# Designing a minibinder against Fusobacterium nucleatum IF-3

The starting design was a 64-residue minibinder whose three helices sat against translation initiation factor IF-3 from Fusobacterium nucleatum subsp. nucleatum. Every structure and binding effect described here was computed, not measured.

Target sequence: MYFRTGFCLFYFFQWRCSVISDKTRINEKIRGKEFRIISFDGEQLGIMTAEQALNLASSQGYDLVEIAPSATPPVCKIMDYSKYKYEQTRKLKEAKKNQKQVVIKEIKVTARIDSHDLETKLNQVTKFLEKENKVKVTLVLFGREKMHANLGVTTLDEIAEKFSETAEVEKKYADKQKHLILSPKKVK

Starting design: PSKAERIIRMLRAMGIELSPKQEEQARKFIREILKENGDDDDDDDDMDQIIIQAKLYVEAMQAQ

Modelled complex:
């Protein structure tokens, strides 16, 4: 830990706390007797101690990163970890953009929903599925309706049947709050 | 889908090709990371760090 000024200490400590949420062990945090070491260009350098590996990484201006702690012996790689994280975060962001993000829209129904309100809710479900969103249809029970949960399940079953051919339906009736998850079917 | 399955799907979306054996090894590694982090790590930033860590593991496994 390096201390030049009091202000730098505060910001450096706060940044370090954020990095600690990343459980990957690097540099002096690496613990153990022997490690398999991979160079920055992918060449396997054999088995050495943490001290030898850290000295090698430091002499090249790189980090020692523990990438496979459960291996026997654990595996470390010499690399610029900050640069790797930055580049992979960007690649991950692009992959998420190219993968359509699935937004789950919630629609609530009651056990005694009348036919007009039900039709309105079904039209909303249809619209959300057309936009490639998942739909969560939640059964809400008020007061005396808690005594008639079977009526609510019948309503959910009716909804599931109506969408059985246009969506993939998951029934979550075991959960504390009974619901359906409707997923848009993909082009086969 | 489980957290581990979502992470595997994201690795494939990032261009990682996994054999069935490599996929099983990656799932075991991811489950160990998730066990250490607990259920409180549903934040998108925490999931991103797990994905990046898993990607680094898989890349090392494939280099051997």
């Amino acid at each position: 830990m390096y201390f030049r000024t009091g202000f730098c200490l505060f910001y450096f400590f706060q940044w370090r706390c954020s990095v600690i949420s990343d459980k990957t062990r690097i540099n002096e945090k690496i613990r153990g007797k022997e490690f398999r070491i991979i160079s920055f260009d992918g060449e396997q350098l054999g088995i050495m101690t943490a001290e030898q590996a850290l000295n090698l990484a430091s002499s090249q201006g790189y980090d020692l990163v523990e990438i496979a702690p459960s291996a026997t012996p654990p595996v470390c790689k010499i690399m610029d970890y900050s640069k790797y994280k930055y580049e992979q975060t960007r690649k991950l962001k692009e992959a998420k953009k190219n993968q359509k993000q699935v937004v789950i829209k919630e629609i609530k129904v009651t056990a005694r929903i009348d036919s007009h309100d039900l039709e309105t809710k079904l039209n909303q479900v249809t619209k959300f599925l057309e936009k490639e969103n998942k739909v969560k249809v939640t059964l809400v029970l008020f007061g005396r309706e808690k005594m008639h949960a079977n009526l609510g399940v019948t309503t959910l079953d009716e909804i599931a049947e109506k969408f059985s051919e246009t969506a993939e339906v998951e029934k979550k009736y075991a959960d504390k709050q009974k619901h359906l998850i409707l997923s848009p079917k993909k082009v086969k | 889908p489980s957290k581990a399955e979502r992470i595997i799907r994201m690795l494939r979306a990032m261009g990682i090709e996994l054999s069935p054996k490599q996929e099983e090894q990656a799932r075991k590694f991811i489950r160990e990371i998730l066990k250490e982090n607990g259920d409180d790590d549903d934040d998108d930033d925490d999931m991103d760090q797990i994905i990046i860590q898993a990607k680094l593991y898989v890349e090392a496994m494939q280099a051997q």

Binder helix 3 supplied most of the interface. Its Asp48, Ile51, Ile52 and Lys55 lay along the target helix running through Tyr84, Gln88, Leu92 and Lys96, while its Leu56, Tyr57 and Ala60 covered a patch around target Ile67. From binder helix 1, Met10 and Met14 closed over target Leu92. From helix 2, Phe29 and Glu32 reached the target loop at Pro69 and Ser70.

Each round made swaps in the reference, the best design up to that point.

## Round 1

Of the two, the reference and the p.Glu32Gln/p.Ala60Lys variant, the reference was by far the better predicted binder. In the reference, binder Glu32 hydrogen-bonded to target Ser70, and binder Ala60 rested on target Ile67. The variant could not be placed reliably, so its contacts were unknown. A long, charged lysine may have fitted poorly against the hydrophobic Ile67, although the loss of the glutamate could also have mattered.

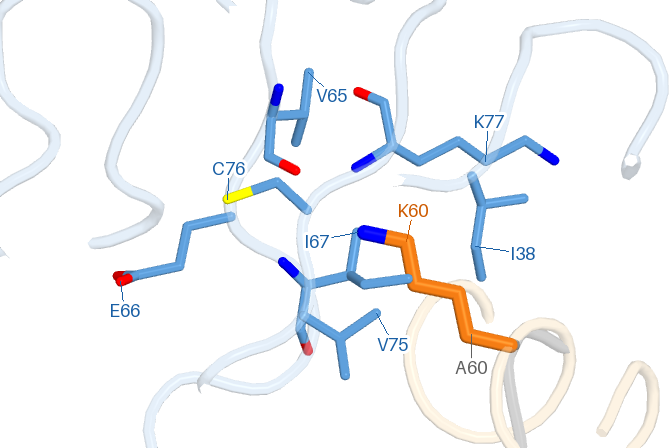
The p.Ala60Lys swap, laid onto the earlier pose near target Ile38, Val65, Ile67 and Lys77, with the old side chain gray, the new one orange and target residues blue. Dashes in these pictures mark polar contacts in a single prediction; some don't hold up in repeat predictions, and the text doesn't count them.

## Round 2

The p.Glu36Ala/p.Gln64Phe variant showed essentially unchanged predicted binding, and the reference stayed. Alanine at binder position 36, in helix 2, gave up a faint contact with target Lys23. At the binder's C-terminus, phenylalanine settled against target Arg36, Ile38, Gln44 and Val75, turning glancing contacts into real packing, but the pair brought no net gain.

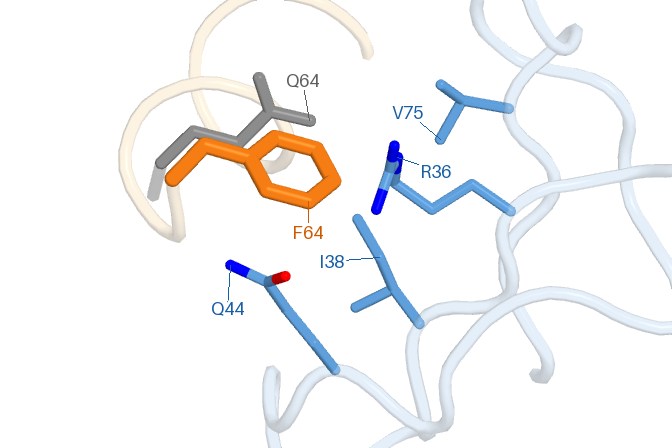
The p.Gln64Phe swap with target Arg36, Ile38, Gln44 and Val75.

## Round 3

The p.Asp40Glu/p.Asp46Thr variant was predicted to bind the target better and became the reference. Binder loop position 40 made no lasting contact with either side chain, and Thr46 in helix 3 only grazed target Ser21. These contacts did not explain the gain. Removing a charge from the binder's crowded run of aspartates may have helped.

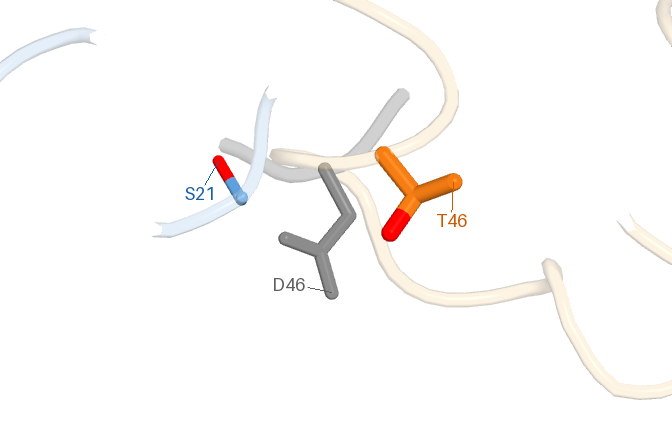
The p.Asp46Thr swap beside target Ser21.

## Round 4

When p.Phe29Tyr/p.Gln53Arg was introduced, the modelled complex was tighter, and both swaps were carried forward. Binder Phe29 had leaned on target Ile67 and Pro69. Tyrosine stayed against Ile67 and added a hydrogen bond to its backbone, a plausible benefit of a hydroxyl on the ring. In helix 3, binder Arg53 brushed target Lys23, Thr24 and Pro69, where glutamine had only skimmed Thr24. Either swap could have contributed.

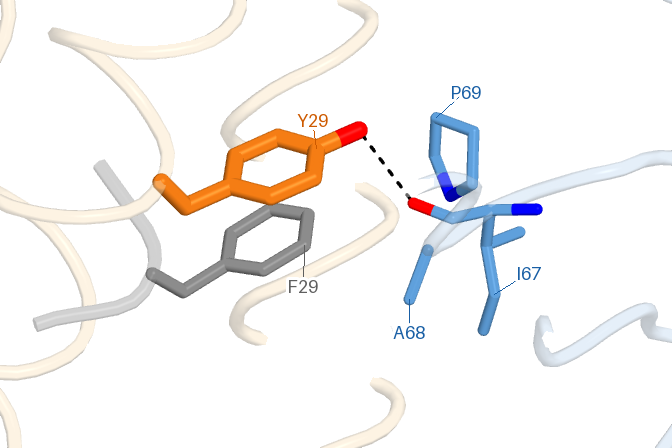
The p.Phe29Tyr swap with target Ile67, Ala68 and Pro69.

## Round 5

According to the prediction, p.Arg9Gln/p.Arg53Ser made the binder much worse at holding the target. Binder Gln9, in helix 1, came just within reach of target Gln99, and binder Ser53 hydrogen-bonded to the side chain and backbone of target Thr24. However, the pose shifted: binder Tyr29 lost its hold on target Ile67, and binder Gln49 left target Ser21. The new bonds apparently did not make up for that displacement.

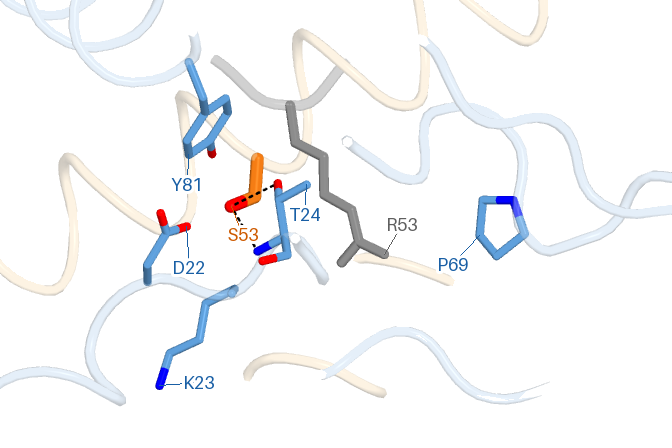
The p.Arg53Ser swap near target Asp22, Lys23, Thr24 and Pro69.

## Round 6

Between the reference and the p.Arg9Met/p.Gln49Asn variant, neither was clearly the better predicted binder, so nothing was kept. Binder Met9 made only passing contact with target Gln99. In helix 3, binder Gln49 had hydrogen-bonded to target Lys85, whereas the shorter asparagine bonded to target Ser21 and stayed against Asp22, exchanging one polar partner for another. That Arg9 could be replaced here suggested position 53 as the larger problem in round 5.

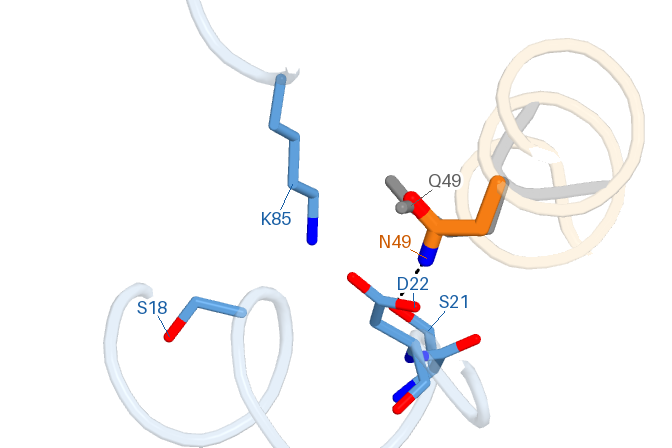
The p.Gln49Asn swap with target Ser21, Asp22 and Lys85.

## Round 7

The p.Asn37Tyr/p.Ala60Val variant showed better predicted binding and became the reference. Like the asparagine before it, binder Tyr37 in helix 2 lay against target Lys23, but it also hydrogen-bonded to the backbone of target Ser21 and Lys23. Binder Val60 pressed on target Ile67, which alanine had by then only grazed. Binder Tyr57 also gained packing against Ile67, while Tyr29 lost it. Both swaps seemed to suit their surroundings: a hydrogen-bonding ring beside an exposed loop, and a compact hydrophobe on a nonpolar patch.

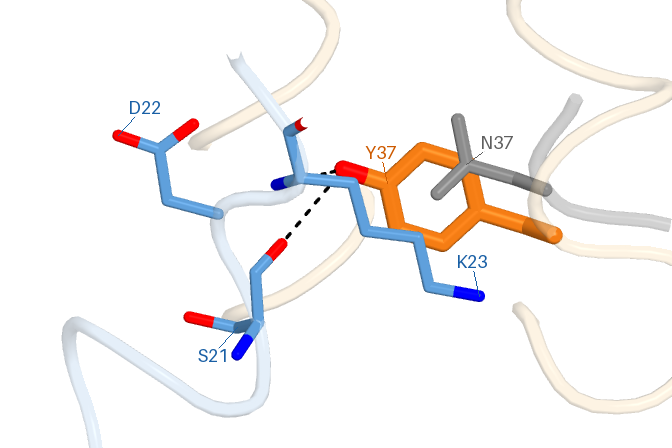
The p.Asn37Tyr swap with target Ser21, Asp22 and Lys23.

## Round 8

The p.Asp43Asn/p.Thr46Val variant was expected to bind about as well as the reference and was set aside. Binder loop position 43 stayed clear of the target, and Val46 skimmed target Ser21 just as threonine had, suggesting that the hydroxyl mattered little. A salt bridge appeared between binder Glu40 and target Lys23 without changing the outcome.

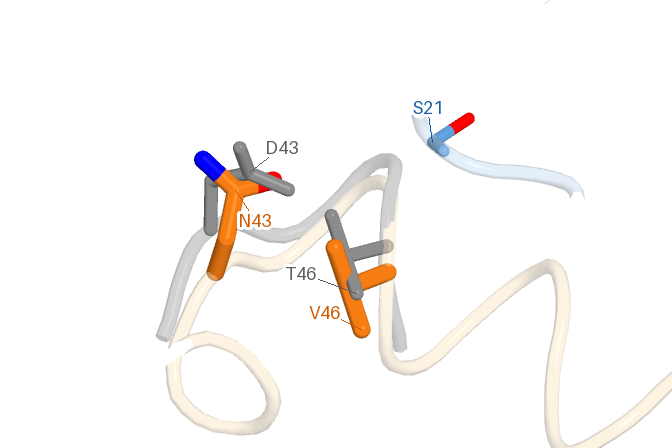
The p.Asp43Asn/p.Thr46Val swaps, with target Ser21 drawn.

## Round 9

With p.Asp48Arg/p.Lys55Arg introduced, the computed complex was weaker. Binder Arg48 lay against target Thr89 and Leu92 but lost the aspartate's salt bridge to target Lys96. Binder Arg55 lost the lysine's hydrogen bond and packing with target Gln88, and the bond from binder Glu59 to target Tyr84 also disappeared. Arginine was probably a poor match for this lysine-rich target helix, though the two swaps could not be separated.

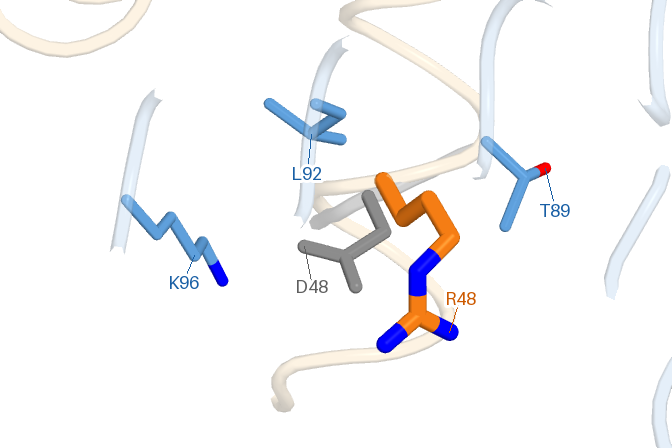
The p.Asp48Arg swap with target Thr89, Leu92 and Lys96.

## Round 10

By the prediction, p.Met14Asn/p.Tyr37Leu left the binder far worse at holding the target. Binder Met14 had covered target Lys91 and Leu92. The short, polar asparagine hardly reached Leu92, and neighbouring binder Met10 also came away from target Leu92 and Lys96. Binder Leu37 still lay against target Lys23 but had no hydroxyl to bond to the loop backbone. Losses at two separate sites probably added up.

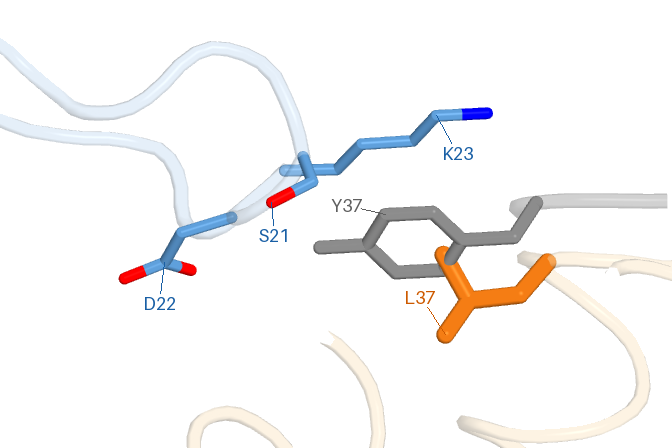
The p.Tyr37Leu swap beside target Ser21, Asp22 and Lys23.

## Round 11

Of the reference and the p.Gln49Asn/p.Lys55Pro variant, the reference was the much stronger predicted binder. Binder Asn49 kept only a slight contact with target Lys85, and binder Pro55 lost the hold on target Gln88. The hydrogen bonds from binder Tyr29 to target Ile67 and from the backbone of binder Leu56 to target Tyr84 went too. Since Asn49 had been tolerated in round 6, proline was the likelier cause: it lacks a backbone NH and could have distorted the middle of helix 3.

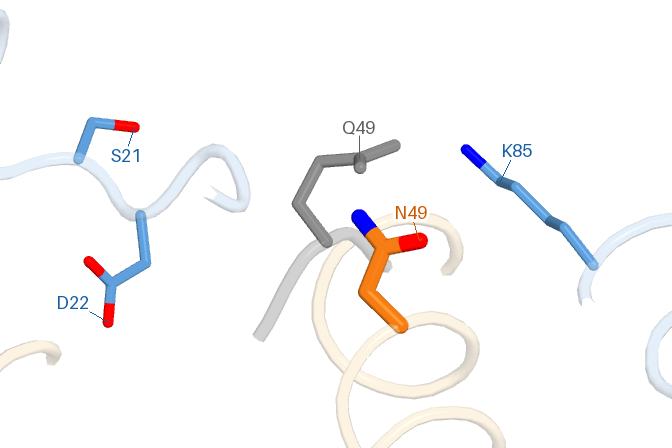
The p.Gln49Asn swap near target Ser21, Asp22 and Lys85.

## Round 12

The p.Ala13Leu/p.Tyr29His variant showed about the same predicted binding and was not adopted. Binder Leu13, in helix 1, reached far enough to rest on target Gln99. Binder His29 lost the tyrosine's bond to the target Ile67 backbone and only brushed the Ile67 to Pro69 stretch. A gain may have offset a loss, or neither contact counted for much.

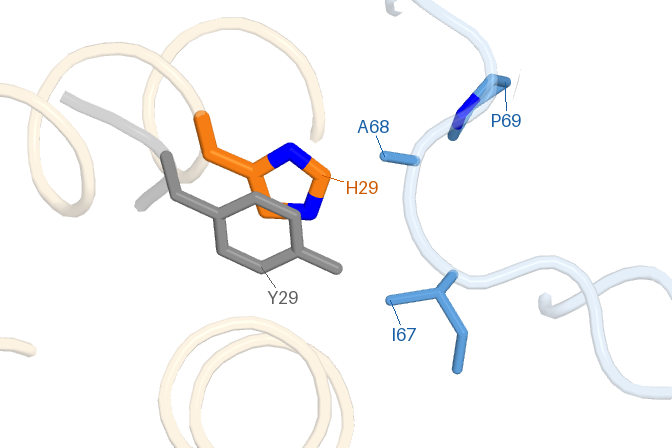
The p.Tyr29His swap with target Ile67, Ala68 and Pro69.

## Round 13

The p.Asp48Met/p.Ile51Ala variant was predicted to bind the target worse. Binder Met48 lay against target Leu92 and Lys93 but could not pair with Lys96, which formed a salt bridge with binder Asp44 instead. Binder Ala51 was too short to reach target Leu92, and both helix 1 methionines lost some packing. A thinner hydrophobic cover around Leu92 was a plausible cause, alongside the lost aspartate.

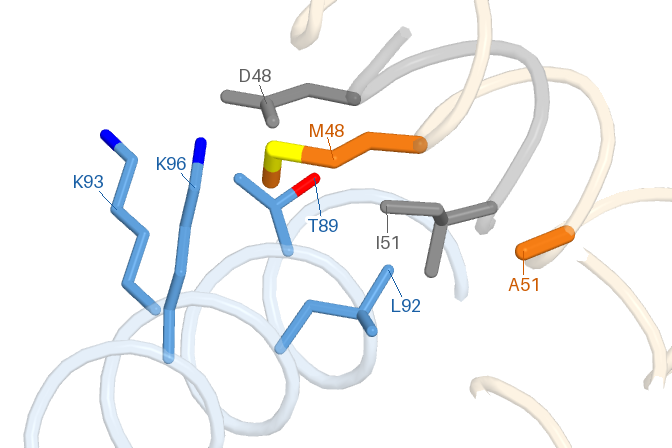
The p.Asp48Met/p.Ile51Ala swaps with target Thr89, Leu92, Lys93 and Lys96.

## Round 14

When p.Glu32Asp/p.Leu56Lys was introduced, the modelled complex was far weaker. Binder position 32 touched target Ser70 only lightly before and after. Binder Lys56 kept the leucine's contacts with target Ile67, Met79 and Tyr84, but it brought a positive charge into this nonpolar pocket, close to target Lys77. Burying that charge beside another was the likelier source of the damage.

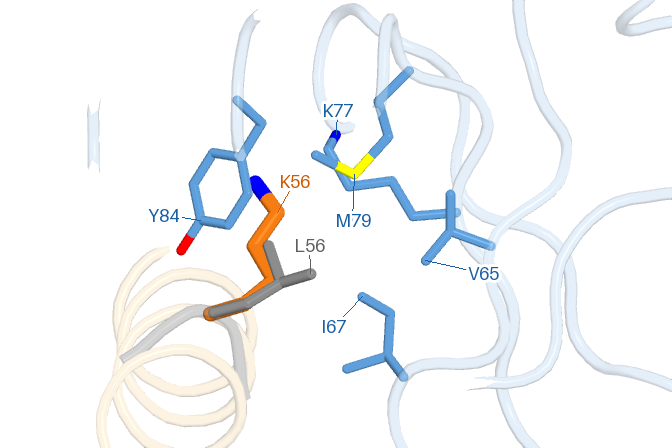
The p.Leu56Lys swap among target Val65, Ile67, Lys77, Met79 and Tyr84.

## Round 15

According to the prediction, p.Ile52Tyr/p.Tyr57Ile made the binder no better or worse at holding the target, and the reference stood. Binder Tyr52 lay along the target helix much as isoleucine had and added hydrogen bonds to target Thr89 and, through its backbone, Tyr84. Binder Ile57 kept target Ile67 but lost Ala68. Bonds from binder Tyr29 to target Ile67 and from binder Glu59 to target Tyr84 were among the other losses, perhaps cancelling the gains.

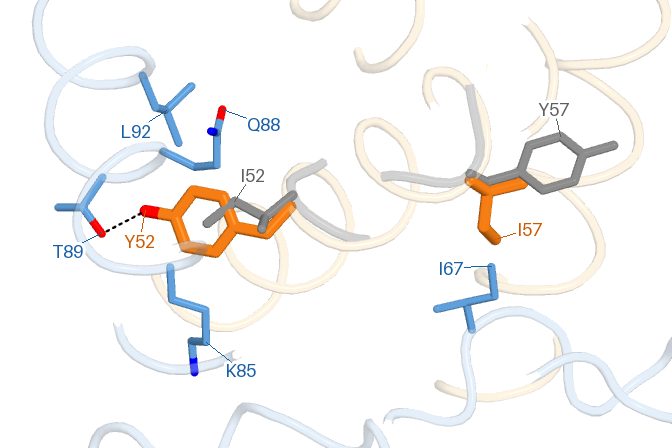
The p.Ile52Tyr/p.Tyr57Ile swaps, with the old binder laid onto the new pose, near target Ile67, Lys85, Gln88, Thr89 and Leu92.

## Round 16

Of the two, the reference and the p.Asp41Ala/p.Gln49Asn variant, the variant was the better predicted binder, and it became the new reference. Binder loop position 41 stayed away from the target. Binder Asn49 kept the glutamine's contact with target Asp22 and its bond to Lys85. Binder Glu40 gained a salt bridge to target Lys23, while binder Tyr37 lost its bond to target Ser21. The contacts gave no clear explanation, since that salt bridge had also appeared without benefit in round 8. Removing the loop aspartate may have helped, although removing Asp43 had brought no evident gain.

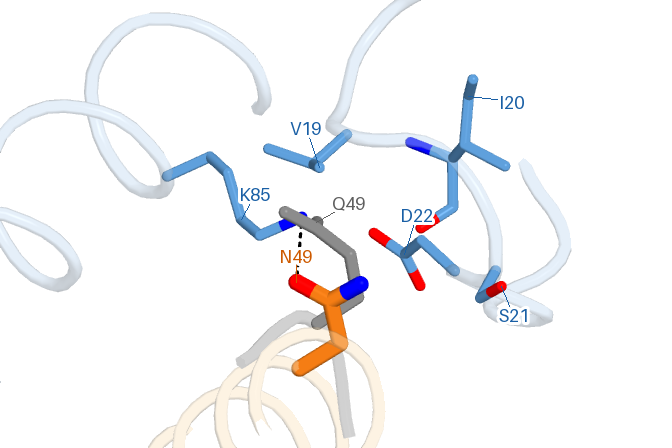
The p.Gln49Asn swap with target Ile20, Ser21, Asp22 and Lys85.

## Round 17

The p.Asn49Tyr/p.Glu59Ile variant showed poorer predicted binding. Binder Tyr49 rested against target Asp22 and Lys85 but no longer hydrogen-bonded to the lysine. Binder Ile59 lost the glutamate's hydrogen bond to target Tyr84 and nearly all contact with it. Both helix 3 positions seemed to face partners better served by polar side chains, though their separate effects were unknown.

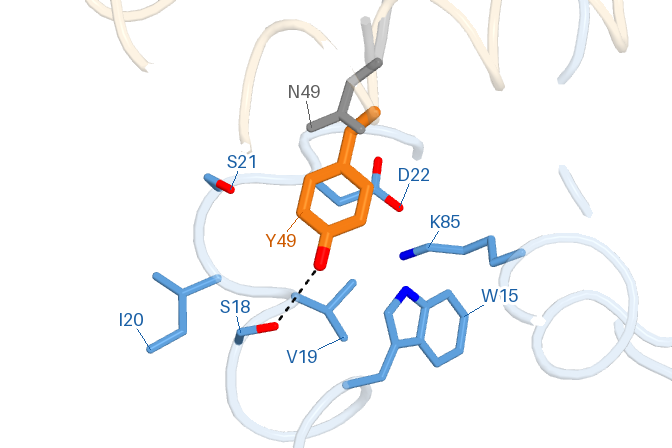
The p.Asn49Tyr swap near target Ile20, Ser21, Asp22 and Lys85.

## Round 18

The p.Glu36Asn/p.Asp48Asn variant was expected to bind the target about the same and was not kept. Binder Asn36 hydrogen-bonded to target Lys23 through its backbone. Binder Asn48 stayed against target Leu92 and replaced the salt bridge to Lys96 with a hydrogen bond. Taken with rounds 9 and 13, this suggested that a short side chain able to accept a bond from Lys96 mattered more than the negative charge itself.

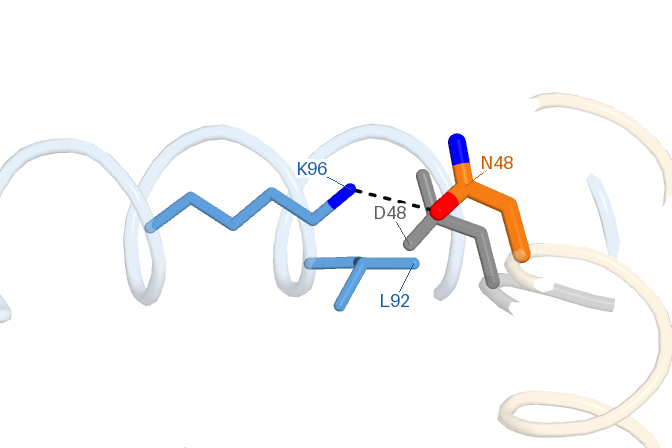
The p.Asp48Asn swap with target Leu92 and Lys96.

## The final design

The best design was the reference from round 16, carrying p.Phe29Tyr/p.Asn37Tyr/p.Asp40Glu/p.Asp41Ala/p.Asp46Thr/p.Gln49Asn/p.Gln53Arg/p.Ala60Val. It was predicted to bind far better than the starting design, and its interface was modelled with confidence.

Final sequence: PSKAERIIRMLRAMGIELSPKQEEQARKYIREILKEYGDEADDDDTMDNIIIRAKLYVEVMQAQ

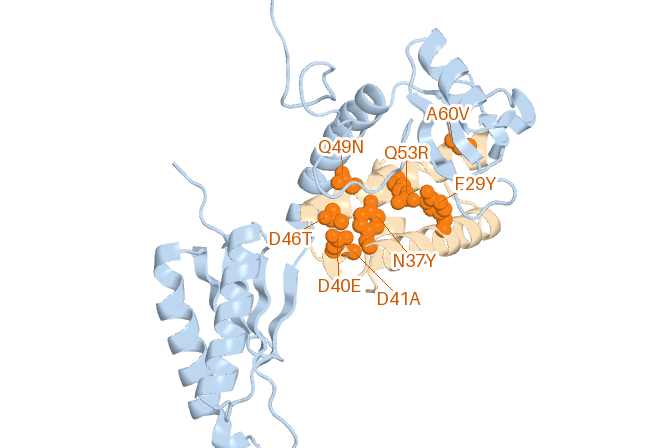
The whole final complex, with the target pale blue, the binder pale orange and the side chains that differ from the start as orange spheres.

## What this target wants from a binder

Because swaps came in pairs, the preferences at single positions remain inferences. The predictions favored an intact binder helix 3 spanning two hydrophobic sites. At target Ile67, Met79 and Tyr84, they favored leucine at binder position 56 and a compact hydrophobe such as valine at 60, with tyrosine or isoleucine at 57. Around target Leu92, they favored sizeable nonpolar side chains, as in binder Met10, Met14 and Ile51, with isoleucine or tyrosine at 52.

Around those sites, the predictions favored well-matched polar partners: binder Asp48 or Asn48 for target Lys96, Asn49 or Gln49 for target Lys85, Lys55 for target Gln88, and Glu59 for target Tyr84. Binder Tyr37 reaching the target backbone at Lys23, Arg53 near the same loop and, less decisively, Tyr29 reaching the target backbone at Ile67 all came with predicted gains.

The predictions argued against lysine at binder positions 56 or 60, proline within helix 3, short side chains at 14, 51 or 53, and long ones at 48 that cannot pair with target Lys96. Extra packing at the edges, from binder positions 13 or 64, brought no evident benefit.